# Nanobody variants against a chemokine interleukin-8-like domain

The target is Chemokine interleukin-8-like domain-containing protein.

Target sequence: STAILEANGSYQNCRCMKHTSDFIHPKKYESIEIIPLGGACRTTEIILKLKKGPKVCVNPNAPWMKKVLSNL

Starting nanobody, numbered sequentially along its chain: QVQLVESGGGLVQPGGSLRLSCAASGFTISDYIMTWVRQAPGKGPEWIAVILLNGRAFRTDSTKGRFTISRDNAKNTLYLQMTSLKPEDTALYYCAKDSDDDPGEYYRGPGTQVTVSS

In silico complex, binder last:
């Protein structure tokens, strides 16, 4: 009855090759795309579309991102 | 230590309903994105529904709105209400959270089997 840790030995079919935990102010992004784990990727992916600049992958467990998700 | 224990699966006839539960311990479920995932024999995992920290929920289009995720924060328990079940819903259903320790990993329970057959 203990949790099974599922390790992704590779990031197969994930859209994010890496992600940041650095704060990005909500005024800077246009939209947030959330791709839950359990499809093509073994981890949840959060992708910010910036108003100016490229899309940015964010660590779902970064404390500032958790605050953003709490206020959606 | 993280523990996730699913229950509520079983054999049900087409058109039936089931409510799955996922009891969590070792962490607070409202602090994480929580996901229900299913895996049918010979197929890869498929996310079904996700609930965000603020309680907003999303579900996959393939189930046509028949499955609803919810949680009870006081009981630290995640739920999946399944209705109008079809044979194609037959799968192992498990709940999951992303690991804090290593990006690209997640914790899941052993799952609860749902079998839809006449």
């Amino acid at each position: 009855s203990t949790a099974i840790l599922e390790a992704n030995g590779s990031y197969q079919n994930c859209r994010c090759m890496k992600h940041t935990s650095d704060f990005i102010h909500p005024k800077k992004y246009e939209s947030i795309e959330i791709i839950p784990l359990g499809g093509a990727c073994r981890t949840t992916e959060i992708i910010l579309k910036l108003k100016k600049g490229p899309k940015v992958c964010v660590n779902p467990n970064a404390p500032w991102m958790k605050k953003v998700l709490s206020n959606l | 230590q993280v523990q996730l224990v699913e229950s509520g699966g079983g054999l049900v006839q087409p058109g039936g309903s089931l409510r799955l539960s996922c009891a969590a311990s070792g962490f607070t479920i409202s602090d994480y994105i929580m996901t229900w995932v299913r895996q049918a024999p010979g197929k890869g995992p498929e996310w079904i529904a996700v609930i965000l920290l603020n309680g907003r929920a999303f579900r996959t289009d393939s189930t046509k709105g028949r499955f609803t995720i919810s949680r009870d924060n006081a009981k630290n328990t995640l739920y999946l209400q399944m209705t109008s079940l079809k044979p194609e819903d037959t799968a192992l259903y498990y709940c999951a959270k992303d690991s804090d320790d290593d990006p690209g990993e997640y914790y899941r329970g052993p799952g609860t089997q749902v079998t839809v057959s006449s």

All structures and outcomes here come from comparing computer predictions, and none is measured.

## 1. p.Leu52Arg

Problem: Does p.Leu52Arg, in the binder's CDR2, help, hurt or make no difference?

Solution: It hurts predicted binding badly. Binder Leu52 rests against target Ile34, whereas the arginine variant cannot be placed reliably on the target. A long, charged side chain probably suits this hydrophobic spot poorly. The starting nanobody remains the working design.

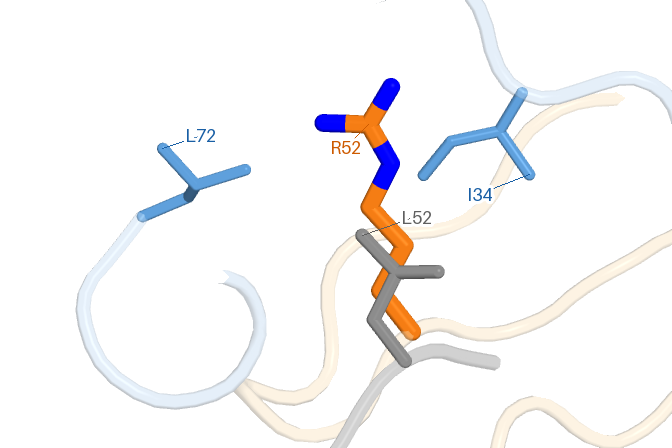
Swap p.Leu52Arg, with the old side chain in gray, the new one in orange, and target Ile34 and Leu72 in blue. The close-ups each come from a single predicted structure, whose polar contacts are dashed; only those that persist from model to model count as bonds in the text.

## 2. p.Arg56Tyr

Problem: Would p.Arg56Tyr, also in CDR2, disrupt binding?

Solution: Yes, severe disruption is predicted, and the swap is dropped. Binder Arg56 lies against target Leu72, but with tyrosine no dependable binding arrangement emerges. A rigid ring may not fit where the flexible arginine does.

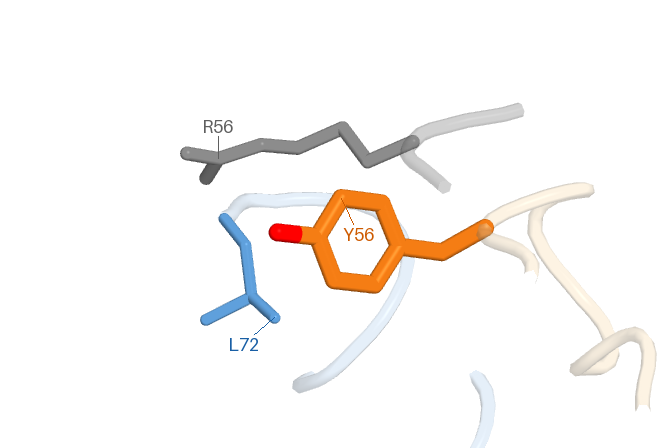
Swap p.Arg56Tyr beside target Leu72.

## 3. p.Asn54Leu and p.Pro103Thr

Problem: A colleague thinks that p.Asn54Leu in CDR2, together with p.Pro103Thr in CDR3, weakens binding. Do the predictions agree?

Solution: Yes, by a wide margin, so neither swap is kept. Binder Asn54 hydrogen-bonds to the backbone of target Leu69 and Leu72 and touches Ser70, while the backbone of binder Pro103 bonds to target Tyr11. The variant's position on the target is uncertain. Leucine may crowd the end of the target's helix, or losing proline may loosen CDR3, but the two effects cannot be separated.

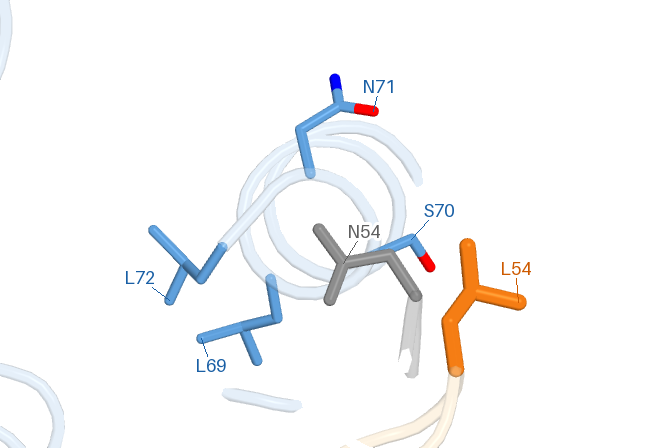
Swap p.Asn54Leu with target Leu69, Ser70, Asn71 and Leu72.

## 4. p.Glu105Asp

Problem: Which binds more strongly, the CDR3 variant p.Glu105Asp or the working design?

Solution: Neither, as they look equivalent in the model. Binder Glu105 touches target Leu5. The shorter aspartate keeps that contact, adds target Ala7 and Asn8, and hydrogen-bonds to the latter's backbone. These extra contacts bring no clear advantage, so glutamate stays.

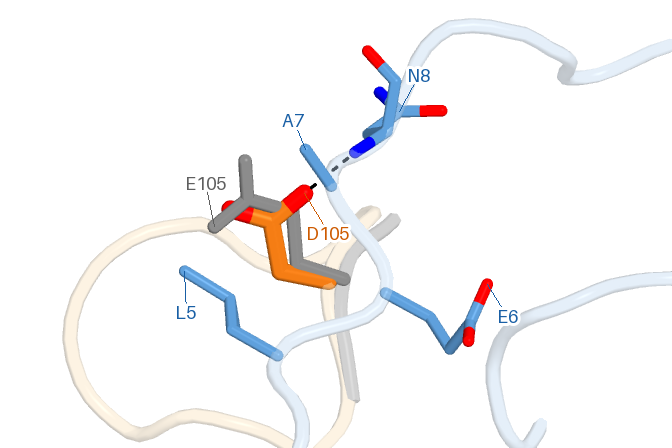
Swap p.Glu105Asp alongside target Leu5, Glu6, Ala7 and Asn8.

## 5. p.Tyr32Phe and p.Ser99Gly

Problem: Is the binder stronger or weaker with p.Tyr32Phe in CDR1 and p.Ser99Gly in CDR3?

Solution: It is predicted to be stronger, and both swaps enter the working design. Binder Phe32 leans on target Lys66 as tyrosine does, and binder Gly99 keeps the backbone hydrogen bond to target Asn61. The unchanged contacts do not explain the gain. Shedding a hydroxyl or freeing the loop might help, but neither swap can be credited alone.

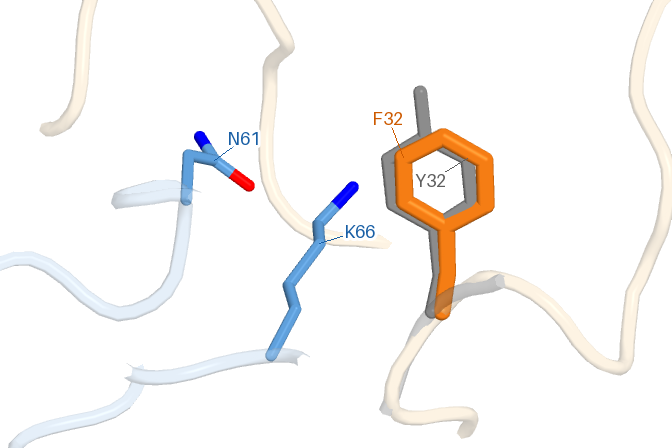
Swap p.Tyr32Phe with target Asn61 and Lys66.

## 6. p.Val50Tyr and p.Asp100Arg

Problem: How does p.Val50Tyr in CDR2 with p.Asp100Arg in CDR3 rate: helpful, harmful or neutral?

Solution: The pair is very harmful to computed binding and is discarded. Binder Val50 touches target Pro36. Tyrosine reaches target Ile34 as well, and binder Leu52 gains contact with target Leu72. Binder residue 100 only grazes target Asn61, before and after. The added contacts thus mislead: the bulky ring may strain the fit, the charge reversal may be costly, or both.

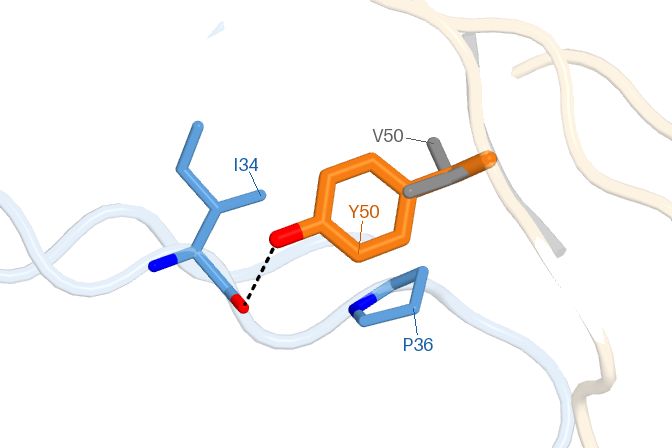
Swap p.Val50Tyr with target Ile34 and Pro36.

## 7. p.Leu52Phe

Problem: Would p.Leu52Phe in CDR2 interfere with binding?

Solution: Yes, predicted binding falls sharply, and leucine stays. Binder Leu52 sits against target Ile34, while the phenylalanine variant finds no trustworthy placement. Since both arginine and a hydrophobic ring fare badly here, the site probably depends on leucine's size and shape.

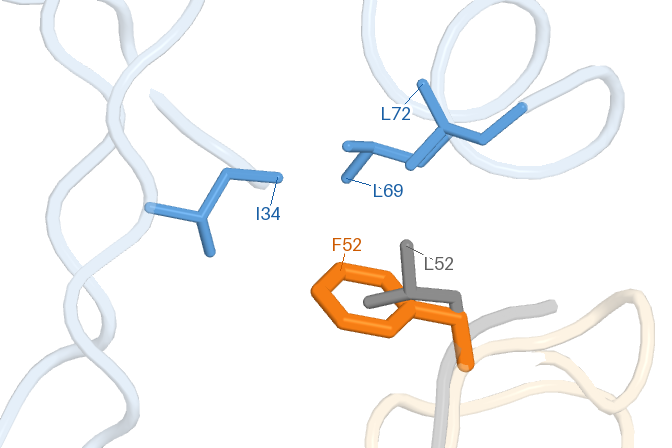
Swap p.Leu52Phe with target Ile34, Leu69 and Leu72.

## 8. p.Val50Ile

Problem: Is it true, as my colleague suspects, that the CDR2 variant p.Val50Ile binds more poorly than the working design?

Solution: Yes, it is modelled to bind far more poorly, so valine is retained. Both side chains touch target Pro36, leaving the loss unexplained by contacts. Space may be too tight for even one more carbon, which would also fit the result for the tyrosine-containing pair.

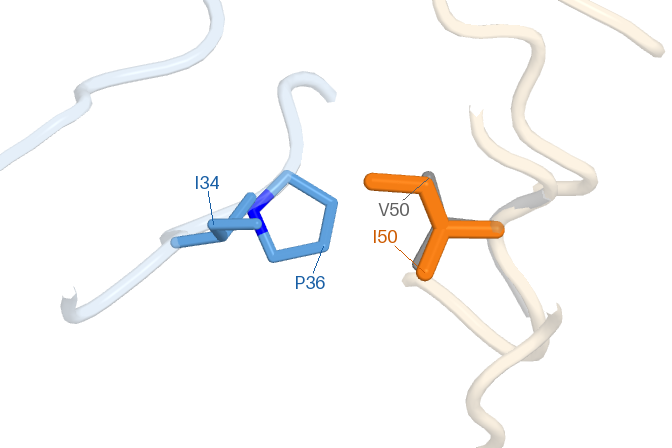
Swap p.Val50Ile near target Ile34 and Pro36.

## 9. p.Arg56Glu and p.Asp98Ala

Problem: Rank p.Arg56Glu in CDR2 plus p.Asp98Ala in CDR3 against the working design: which binds more strongly?

Solution: The working design is predicted to be much stronger and stands. Binder Asp98 touches target Leu37 and hydrogen-bonds to both the side chain and backbone of target Thr44. The variant docks differently: binder Ala98 merely brushes target Lys28, and binder residue 56 leaves target Leu72 to hydrogen-bond with Thr20. Losing aspartate's bonds plausibly releases an anchor, although the charge reversal could also be responsible.

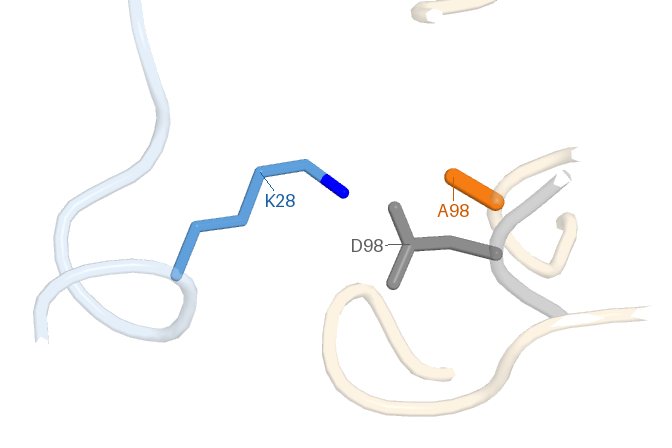
Swap p.Asp98Ala with target Lys28, the old binder laid onto the new pose.

## 10. p.Asp100Tyr

Problem: Does p.Asp100Tyr in CDR3 make a stronger or weaker binder?

Solution: A weaker one is predicted, and the swap is left out. Like aspartate, tyrosine scarcely reaches target Asn61, and a new contact between binder Thr35 and target Leu37 does not explain the decline. The negative charge may help indirectly, since the earlier variant with arginine here also loses ground.

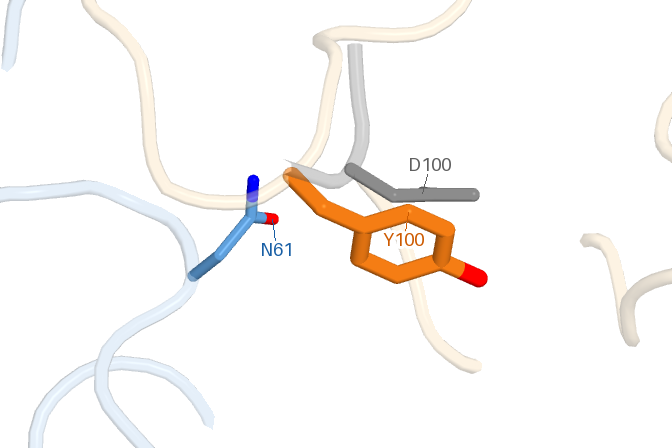
Swap p.Asp100Tyr near target Asn61.

## 11. p.Asp102Tyr

Problem: Rate p.Asp102Tyr in CDR3: does it help, hurt or change nothing?

Solution: It helps predicted binding greatly and joins the working design. Binder Asp102 has no lasting contact with the target. Tyrosine nestles against target His19, Thr43, Asn59 and Pro60, hydrogen-bonding to His19 and the backbone of Thr44. It probably suits this partly polar patch because its ring covers unused surface while its hydroxyl offers a bonding partner.

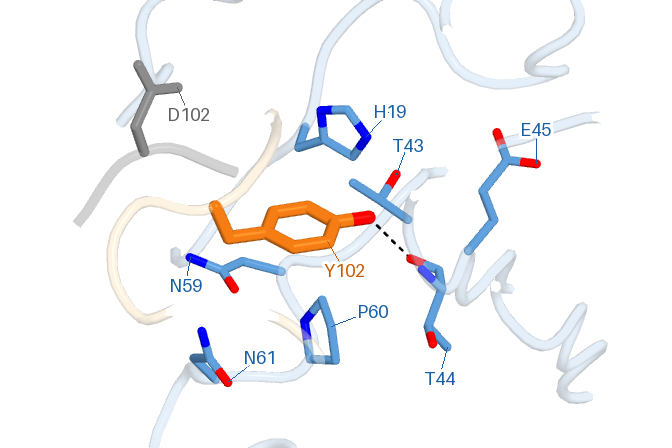
Swap p.Asp102Tyr among target residues including His19, Thr43, Thr44, Asn59 and Pro60.

## 12. p.Asn54Gly

Problem: Would p.Asn54Gly in CDR2 disrupt binding?

Solution: No, it enhances computed binding and is carried forward. Binder Asn54 touches target Ser70 and bonds to the backbone of Leu72, whereas glycine only skims target Leu69 and Ser70. Elsewhere, binder Leu52 gains contact with target Leu72, and binder Arg108 forms a salt bridge with target Glu6. Glycine may let the loop settle more comfortably. It adopts tight turns readily, as asparagine does to a lesser degree and the leucine tried earlier seldom does.

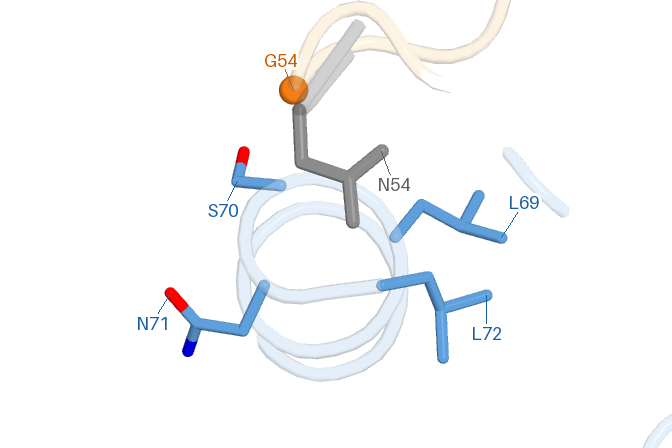
Swap p.Asn54Gly with target Leu69, Ser70, Asn71 and Leu72.

## 13. p.Asp31Trp

Problem: My colleague expects p.Asp31Trp in CDR1 to weaken binding. What is your opinion?

Solution: Predicted binding is comparable, and the working design is unchanged. Binder residue 31 hydrogen-bonds to target Lys66 through its backbone in both cases, which probably explains why a much larger side chain matters so little.

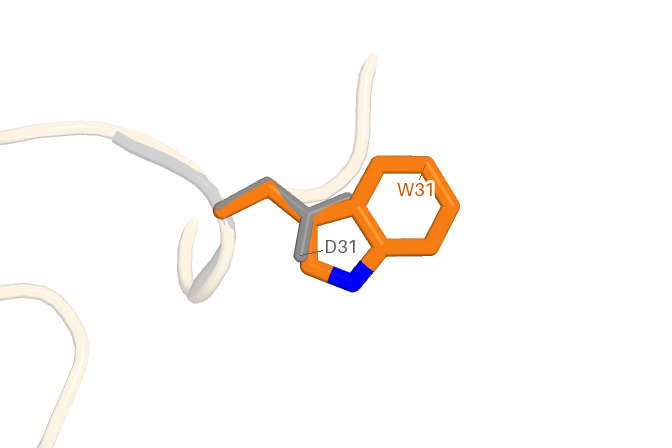
Swap p.Asp31Trp, with no target residue close enough to be drawn.

## 14. p.Leu53Glu

Problem: Which holds the target more strongly, the CDR2 variant p.Leu53Glu or the working design?

Solution: They are predicted to be about equal, so leucine stays. Glutamate keeps leucine's contacts with target Lys66, Leu69 and Ser70 and adds a salt bridge to that lysine. Binder Gly54 gains a bond between its backbone and that of target Leu69, but binder Leu52 loses target Leu72. That loss, and the cost of stripping water from a charge, may offset the gains.

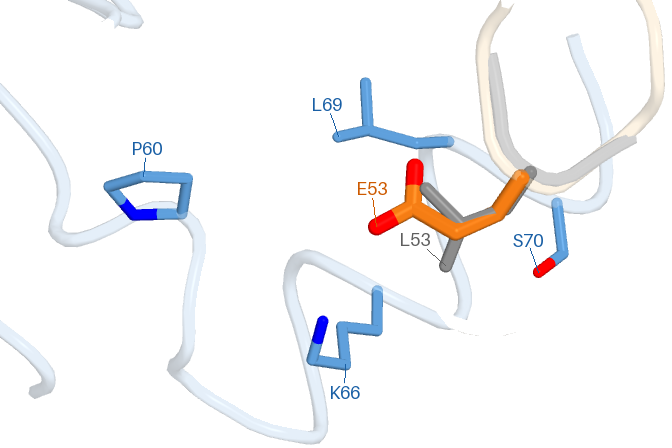
Swap p.Leu53Glu with target Pro60, Lys66, Leu69 and Ser70.

## 15. p.Asp31Tyr

Problem: Is the CDR1 variant p.Asp31Tyr stronger or weaker than the working design?

Solution: Its modelled binding is about on par, and it is not adopted. The binder's backbone bond to target Lys66 persists, as it does with tryptophan, again suggesting that this side chain contributes little.

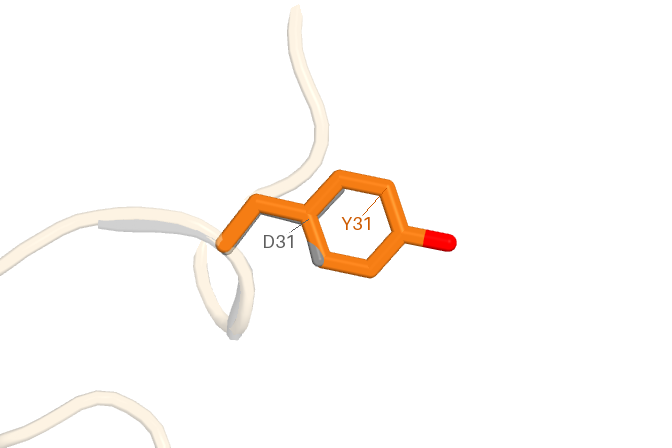
Swap p.Asp31Tyr, with no target residue near enough to show.

## 16. p.Lys97Pro and p.Tyr106Lys

Problem: Taken together, do the CDR3 swaps p.Lys97Pro and p.Tyr106Lys help, hurt or leave binding alone?

Solution: They hurt predicted binding severely and are set aside. Binder Lys97 hardly meets target Leu37, but binder Tyr106 lies against target Glu6, Leu37 and Arg42 and pairs with Glu6 backbone to backbone. The variant yields no reliable complex. Proline may distort the loop's base, or lysine may sacrifice the ring's packing and repel the target's arginine. Neither swap is tested alone.

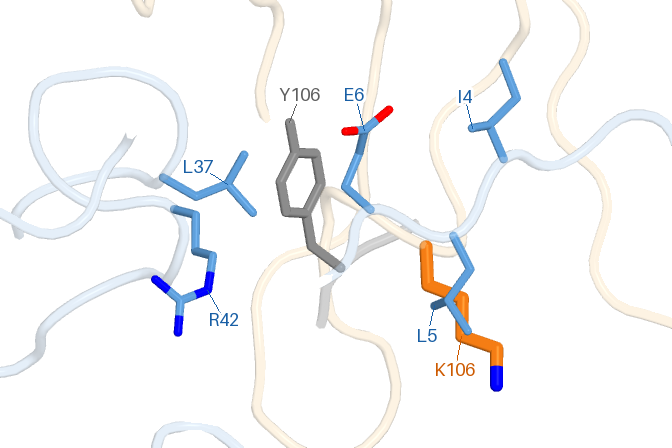
Swap p.Tyr106Lys, laid onto the earlier design's pose, with target Ile4, Leu5, Glu6, Leu37 and Arg42.

## What this target wants from a binder

The best design carries p.Tyr32Phe, p.Asn54Gly, p.Ser99Gly and p.Asp102Tyr, and is predicted to bind far better than the start.

Final sequence: QVQLVESGGGLVQPGGSLRLSCAASGFTISDFIMTWVRQAPGKGPEWIAVILLGGRAFRTDSTKGRFTISRDNAKNTLYLQMTSLKPEDTALYYCAKDGDDYPGEYYRGPGTQVTVSS

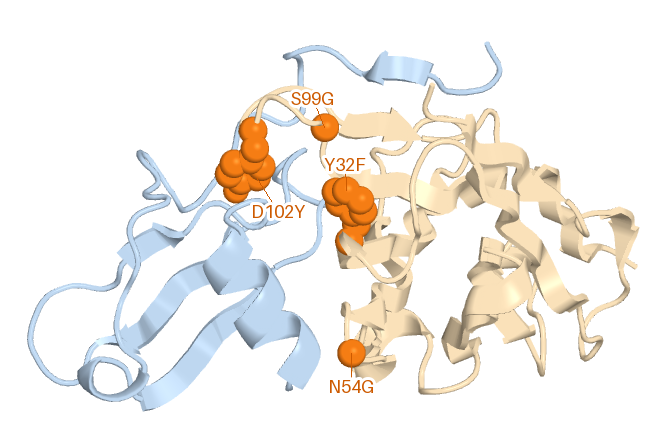
The whole final complex, with the target pale blue, the binder pale orange and side chains that differ from the start as orange spheres.

The predictions favor compact hydrophobic side chains in CDR2, with binder Val50 on target Pro36 and binder Leu52 on target Ile34 and Leu72. They also favor glycine at binder position 54 and, as a pair, Phe32 and Gly99.

In CDR3, the largest predicted gain comes from binder Tyr102, which combines ring packing with hydrogen bonds to target His19 and Thr44. Binder Asp98 and Tyr106 look worth keeping for their hydrogen bonds and packing, though that evidence comes from paired swaps. The framework contributes too, with binder Glu46 and Trp47 bonding to the backbone of target Gly38, and binder Arg108 pairing with target Glu6.

Binder positions 31, 53 and 105 tolerate the swaps tried without benefit. The predictions argue against enlarging binder Val50 or Leu52, and against putting tyrosine in place of Arg56 or Asp100.